Biochemist: Which surface of the target does the binder cover?

Structural biologist: A helical face, the loop after it and the C-terminal tail of a putative RNA-binding protein containing a KH domain. The structures and outcomes all come from prediction, and no binding has been measured.

Biochemist: The target sequence is MSLTPTQRRYLRTLTHDLRPVILLGAKGATDAVAKELGNALDQHELVKIRLSGGDKDERQAQIDFLIAGTGAESIQQIGHVVVLFRRNNDDPKLALPR

The starting nanobody, numbered sequentially rather than by an antibody scheme, is QVQLVEYGGGSVQAGGYLRLSCVASGSISSINGMGWYRQAPGKERELVASILSSGSIFYADSVKGRFTISRDNAKNTVYLQMNSLKPEDTAVYYCAALKTGYGLDFYWGQGTQVTVSS

Predicted complex (target, then binder):
């Protein structure tokens, strides 16, 4: 189920103070990182990731890989951080607006 | 650990008003947001309004223009002024506090009943 525009606006208000749960290293986005991200999404639903260096195309490739590997949605991308969301339908964590 | 206590619930007729308050105590130095949620019978808990320590405010579309959230930092208290109340506003209203780390940790009050009769 996709987030509504109202839900996305709400989630964006929450991102500023999040600490990155995952810091991408020299290997970038790997299958192991995607699995770690899946676990973090189950636990928190809304997670911040610090992308590795490189240009914007490399950072976007990292984001695309992680989204493909987890089914998460992008909420915010600023500089070298991205905030992703995936609903835990079995055990919802965040109470979202309608 | 954070404790939240809601005040100000009750019954009013449609078109009326109520003011809720919520006092936070305990380990409150790291709270970076407070807000109000509501839950009607048979429905999921939904966001009504939130206010972050940054001053950022969010309202659910169903309450915009009718409800106002405000915060008194000195008293660690958040308020919800509810005007032009409708029967569909009937619910248990829960105060929430938010601590942000690697994820979002919400702390909840016990809730206060608001009943709006037509």
């Amino acid at each position: 189920m996709s987030l509504t525009p109202t839900q996305r606006r709400y989630l964006r208000t929450l991102t500023h103070d999040l600490r990155p749960v995952i810091l991408l290293g020299a290997k970038g986005a790997t299958d192991a990182v995607a699995k770690e991200l899946g676990n973090a999404l189950d636990q928190h639903e809304l997670v911040k990731i610090r992308l590795s260096g490189g240009d914007k195309d490399e950072r976007q490739a990292q984001i695309d890989f992680l989204i493909a590997g987890t089914g998460a949605e992008s909420i915010q991308q600023i500089g070298h951080v991205v905030v992703l969301f995936r609903r835990n339908n079995d055990d919802p964590k965040l109470a979202l607006p309608r | 650990q954070v404790q939240l206590v809601e005040y100000g619930g009750g019954s009013v007729q449609a078109g009326g008003y109520l003011r809720l308050s919520c006092v936070a105590s305990g380990s409150i130095s790291s709270i970076n947001g407070m807000g109000w949620y509501r839950q009607a019978p048979g429905k999921e808990r939904e966001l009504v309004a939130s206010i972050l320590s940054s001053g950022s405010i969010f309202y659910a579309d169903s309450v915009k223009g009718r409800f106002t959230i405000s915060r008194d930092n000195a008293k660690n208290t958040v308020y919800l002024q509810m005007n032009s109340l409708k029967p569909e506003d009937t619910a248990v209203y829960y105060c929430a506090a938010l601590k942000t780390g690697y994820g979002l940790d919400f702390y909840w009050g016990q809730g206060t009943q608001v009943t709006v009769s037509s």

The first variant combines Leu104Phe and Phe106Tyr in the binder's CDR3. Leu104 rests on the target's Leu14, Leu18 and Leu94, and Phe106 on Leu94. Does the pair improve predicted binding?

Structural biologist: No, it falls sharply. Phe104 meets the same leucines, and Tyr106 adds contact with the target's Ala95 and a hydrogen bond to Tyr10. The binder's Thr100 leaves Leu18, so the extra bulk may shift the loop.

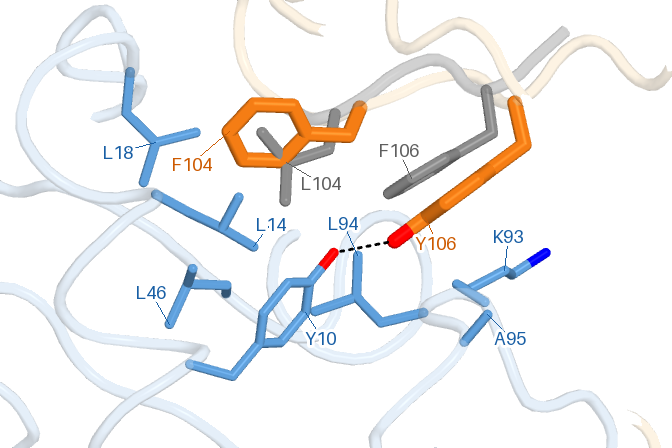
Leu104Phe and Phe106Tyr near the target's Tyr10, Leu14, Leu18 and Leu94, with old side chains gray, new ones orange and target residues blue. In every panel, a dashed line is a polar contact in that particular model; the description keeps to bonds found in a majority of the models.

Biochemist: Next come Phe58Lys, Thr100Asn and Gly101Ala. Phe58, in CDR2, lies against the target's Thr6, Arg9, Tyr10 and Pro97. Thr100 touches Asp17 and Leu18, and Gly101 hydrogen-bonds to Arg19, backbone to backbone. Is this variant predicted to bind more strongly?

Structural biologist: No, it appears far weaker, with no reliable placement on the target. Swapping an aromatic ring for a positive charge near Arg9 could hurt, but any of the edits might contribute.

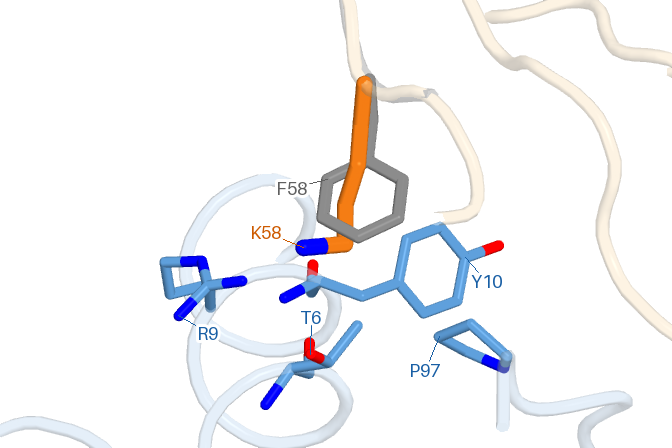
Phe58Lys laid onto the baseline's pose, beside the target's Thr6, Arg9, Tyr10 and Pro97.

Biochemist: Characterise Leu104Phe alone, against those same three target leucines.

Structural biologist: Predicted binding is greatly impaired. The ring also reaches Asp17, but the binder's Tyr37 loses its hydrogen bond to Tyr10, and Thr100 again leaves Leu18. This version of the loop seems to accommodate phenylalanine poorly.

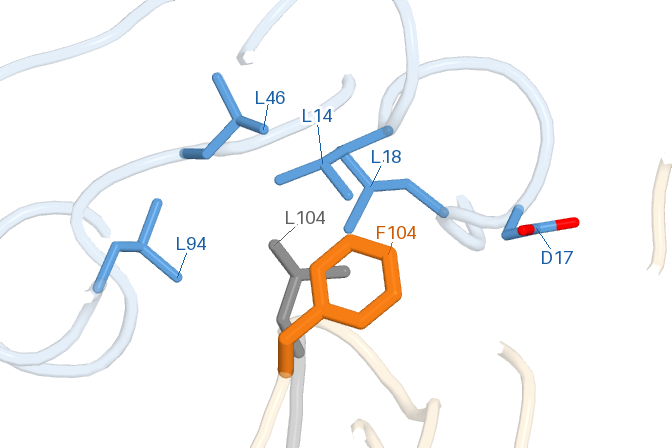
Leu104Phe among the target's Leu14, Asp17, Leu18 and Leu94.

Biochemist: Ser50, in CDR2, only grazes the target's Tyr10, while Gly101 has its backbone bond to Arg19. Would Ser50Arg with Gly101Phe bind better or worse than the baseline?

Structural biologist: Far worse, by prediction. Arg50 hydrogen-bonds to Thr13 and touches Leu14, while Phe101 keeps the backbone bond and leans on Arg19. However, the binder's Leu52 comes off Thr13 and Phe58 off Thr6, perhaps displaced by the added bulk.

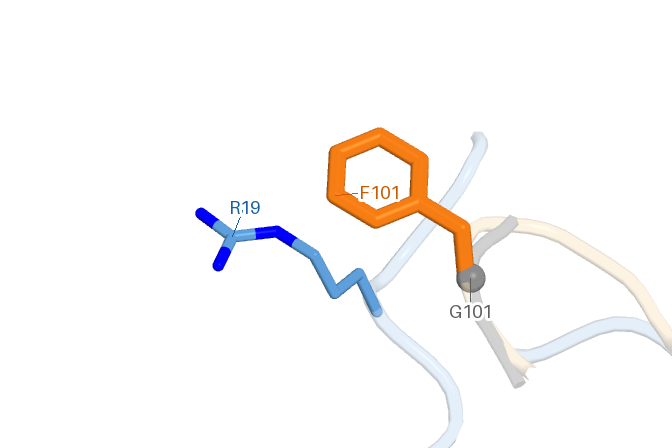
Gly101Phe beside the target's Arg19.

Biochemist: Asn32, in CDR1, hydrogen-bonds to the target's Asp17, and Thr100 touches Asp17 and Leu18. Do Asn32Ser and Thr100Pro raise predicted binding?

Structural biologist: Yes, it goes up, and this becomes the baseline. Ser32 keeps the hydrogen bond, Pro100 sits on Asp17, and framework Leu47 gains a backbone bond to the target's Leu96. Proline may steady CDR3, though I cannot separate the two edits.

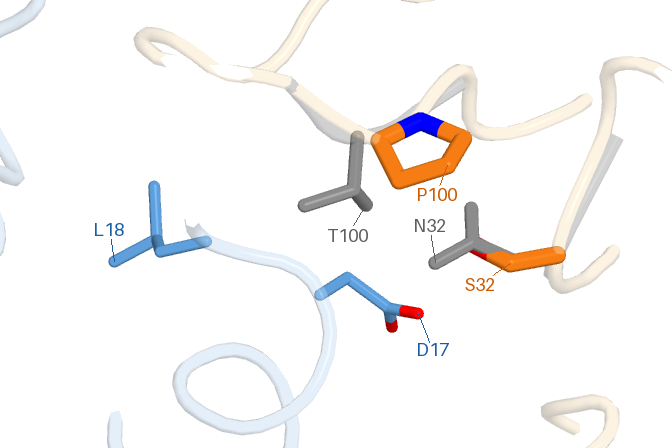
Thr100Pro and Asn32Ser by the target's Asp17 and Leu18.

Biochemist: Now Ser50Trp, Phe58Leu and Gly101Ile. Ser50 skims the target's Tyr10, Phe58 covers Thr6, Arg9, Tyr10 and Pro97, and Gly101 bonds to the backbones of Asp17 and Arg19. Is stronger binding predicted?

Structural biologist: No, it appears much weaker, and no trustworthy pose emerges. Crowding at 50 or 101 is plausible, as is loss of the flat ring at 58.

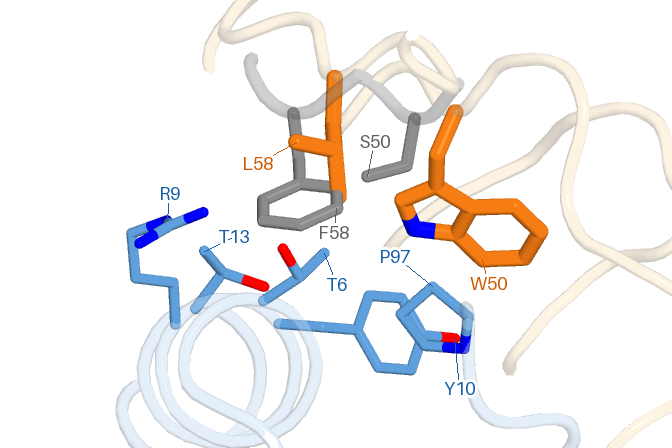
Phe58Leu and Ser50Trp near the target's Thr6, Arg9, Tyr10, Thr13 and Pro97.

Biochemist: Characterise Ile57Thr, Leu104Phe and Phe106Tyr together. Ile57, in CDR2, has no lasting target contact. Leu104 now meets Leu14, Asp17 and Leu18, and Phe106 brushes Tyr10 and Leu94.

Structural biologist: Predicted binding improves, so all three carry forward. Phe104 keeps those partners, and Tyr106 rests on Leu94 and hydrogen-bonds to Ala95's backbone. Thr57 makes no steady contact. The same aromatic pair fared badly before, so Ser32, Pro100 or Thr57 probably changes how it fits.

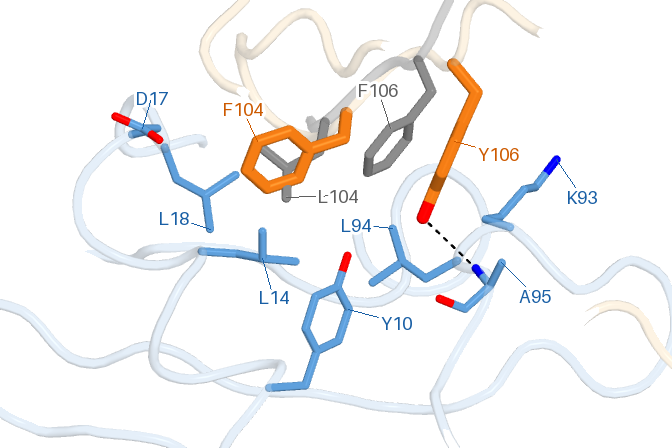
Leu104Phe and Phe106Tyr by the target's Leu14, Asp17, Leu18, Leu94 and Ala95.

Biochemist: Pro100 sits on the target's Asp17, and Phe104 on Leu14, Asp17 and Leu18. Would Pro100Val with Phe104Pro do better or worse?

Structural biologist: The prediction is far worse than the baseline. Val100 adds Leu18, and Pro104 touches Leu14, Leu46 and Leu94. Despite new contacts elsewhere, the binder's Leu47 and Tyr106 lose their bonds to the tail's backbone. Relocating the proline may reshape CDR3.

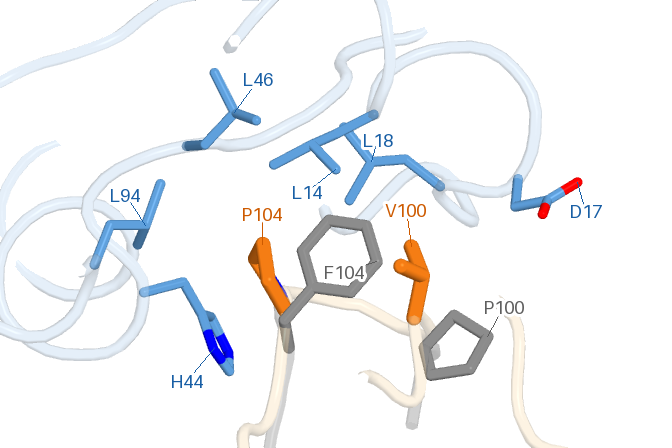
Phe104Pro and Pro100Val near the target's Leu14, Asp17, Leu18, Leu46 and Leu94.

Biochemist: Tyr106 lies on the target's Leu94 and bonds to Ala95's backbone. Does Tyr106Arg help predicted binding?

Structural biologist: No, it drops steeply. Arginine still touches Leu94 but bonds to Lys93's backbone instead, and the binder's Leu47 loses its bond to Leu96. A flexible, charged side chain probably holds this stretch of tail less well than a ring.

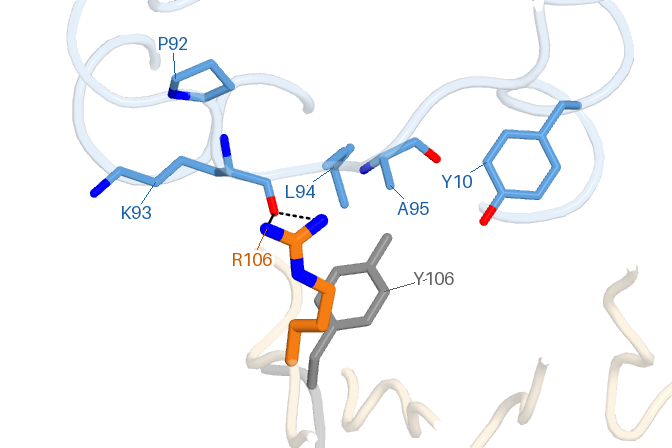
Tyr106Arg beside the target's Lys93, Leu94 and Ala95.

Biochemist: Leu52, in CDR2, touches the target's Thr13, and Tyr102, in CDR3, spans Arg19, Pro20, Val21 and His44. Is the Leu52Ala, Tyr102Leu variant predicted to bind more strongly?

Structural biologist: No, it appears weaker. Ala52 hardly reaches Thr13, and Leu102 misses Pro20. Either loss of packing could matter.

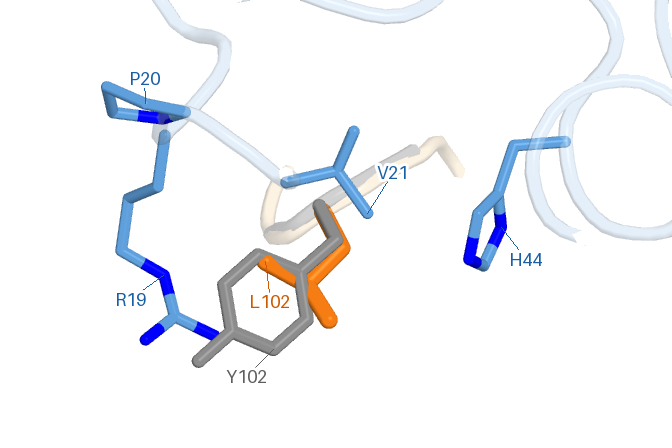
Tyr102Leu against the target's Arg19, Pro20, Val21 and His44.

Biochemist: Characterise Tyr102His alone, where tyrosine covers those same four target residues.

Structural biologist: Predicted binding is essentially unchanged, and the baseline keeps tyrosine. Histidine retains only Arg19 and Val21, which suggests that a smaller ring suffices and the Pro20 and His44 contacts are dispensable.

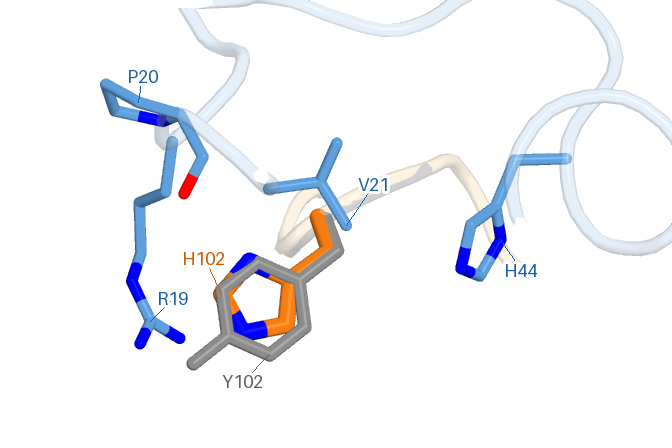
Tyr102His against the target's Arg19, Pro20, Val21 and His44.

Biochemist: With Pro100 on the target's Asp17 and Phe104 on Leu14, Asp17 and Leu18, would Pro100Ala plus Phe104Leu be better or worse?

Structural biologist: Worse than the baseline, as modelled. Ala100 still touches Asp17, and Leu104 meets the three leucines. Farther away, the binder's Leu47 loses its bond to Leu96 and Asp61 lets go of Thr6. A looser CDR3 might alter how the whole nanobody sits.

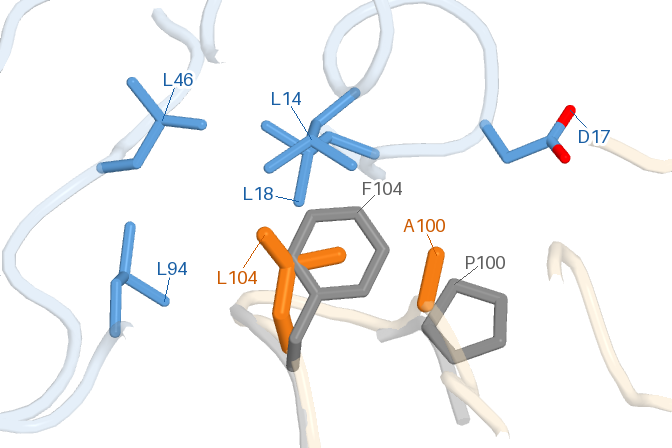
Phe104Leu and Pro100Ala near the target's Leu14, Asp17, Leu18 and Leu94.

Biochemist: Take Pro100Asn, Phe104His and Tyr106Leu. The first two positions have those same target partners, and Tyr106 holds Leu94 and Ala95. Does predicted binding rise?

Structural biologist: No, it falls a long way, and the pose is too uncertain to read contacts from. The loop loses its proline, a nonpolar ring and a hydroxyl at once, so the cause stays open.

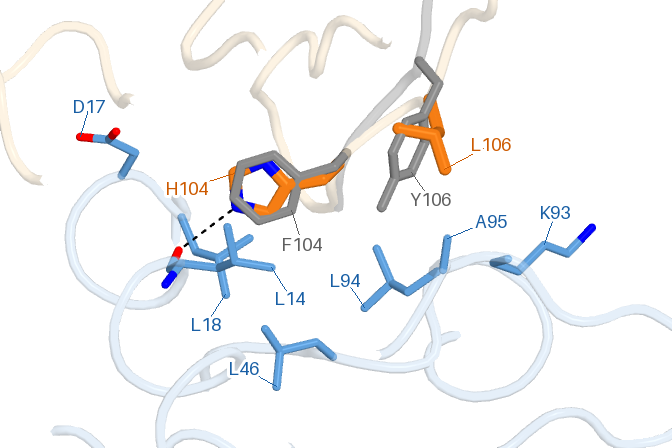
Phe104His and Tyr106Leu near the target's Leu14, Leu18, Leu94 and Ala95.

Biochemist: Ile31, in CDR1, makes no steady contact with the target. Is Ile31Phe predicted to bind more strongly?

Structural biologist: Yes, it appears stronger and becomes the baseline. Phe31 has no steady contact either. Framework Glu44 gains a salt bridge to the target's Arg87, while some packing on Thr13 and Asp17 disappears. The effect is presumably indirect, and the contacts do not readily explain it.

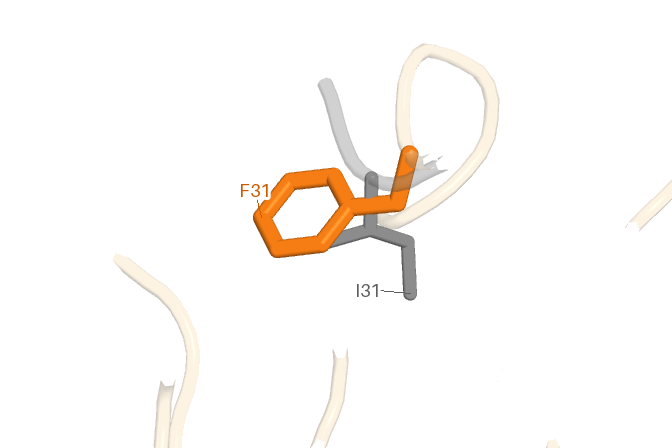
Ile31Phe, with no target residue close enough to be drawn.

Biochemist: Phe104 now rests on the target's Leu14, Leu18 and Leu94. Characterise Phe104Pro alone.

Structural biologist: Predicted binding is impaired. Proline touches the same leucines, but the binder's Ser32 loses its hydrogen bond to Asp17, while others form elsewhere. Proline may fill the patch less fully or bend the loop.

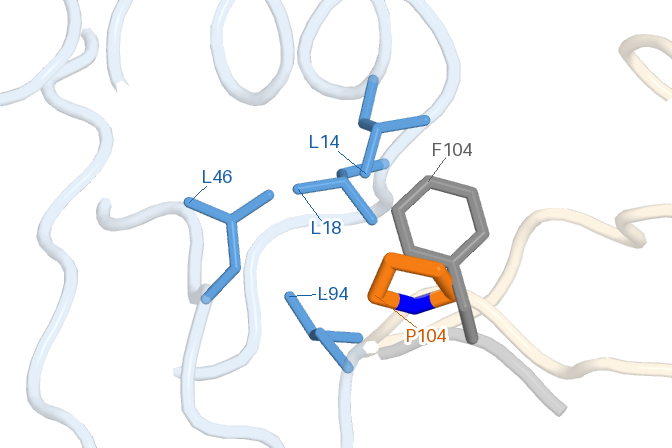
Phe104Pro among the target's Leu14, Leu18, Leu46 and Leu94.

Biochemist: In CDR3, Leu98 lightly touches the target's Tyr10 and Leu14, and Gly103 grazes Leu18, His44 and Leu46. Would Leu98Ala with Gly103Asp be better or worse?

Structural biologist: It is predicted to be far worse, with no dependable pose. Aspartate could put a charge against leucines, and alanine could remove support for the loop.

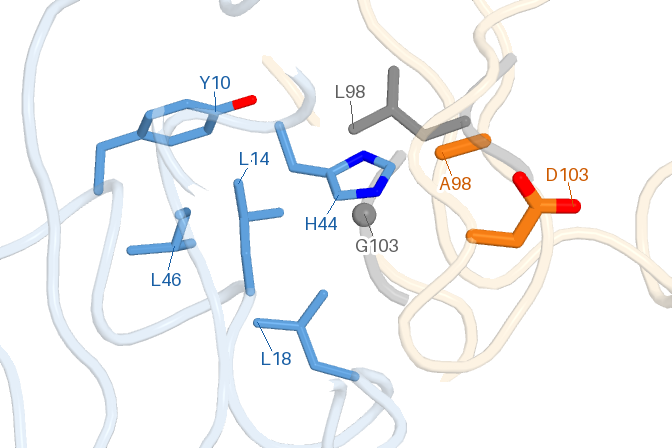
Gly103Asp and Leu98Ala laid onto the baseline's pose, near the target's Tyr10, Leu14, Leu18, His44 and Leu46.

Biochemist: Which design comes out best overall?

Structural biologist: The one carrying Ile31Phe, Asn32Ser, Ile57Thr, Thr100Pro, Leu104Phe and Phe106Tyr. It has a confidently modelled interface and is predicted to bind far better than the start.

Its sequence is QVQLVEYGGGSVQAGGYLRLSCVASGSISSFSGMGWYRQAPGKERELVASILSSGSTFYADSVKGRFTISRDNAKNTVYLQMNSLKPEDTAVYYCAALKPGYGFDYYWGQGTQVTVSS

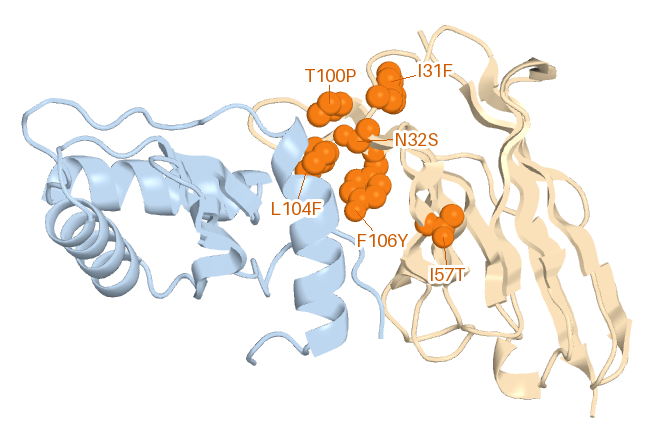
The final complex, with the target pale blue, the binder pale orange and side chains that differ from the start as orange spheres.

Biochemist: So what does this target want from a binder?

Structural biologist: The predictions favor nonpolar packing on its leucines, edged by hydrogen bonds to its backbone. Phe104 covers Leu14, Leu18 and Leu94, but is favored only alongside Ser32, Thr57, Pro100 and Tyr106. Tyr106 and Leu47 hold the tail, Ser32 and Pro100 meet Asp17, and Gly101 pairs with Arg19's backbone. Position 102 takes tyrosine or histidine. Phe58 covers Tyr10 and Pro97, while the binder's acidic Glu44, Glu46 and Asp61 meet the target's Arg87, Arg98 and Arg9. Phenylalanine is preferred over isoleucine at 31, away from the interface.

The predictions disfavor proline at 104 and arginine at 106. Enlarging Ser50 or replacing Phe58, Pro100, Gly101 or Gly103 also looks risky, though those edits only appear in combinations. Extra contacts alone are a poor guide, since several variants gain them and still fare worse.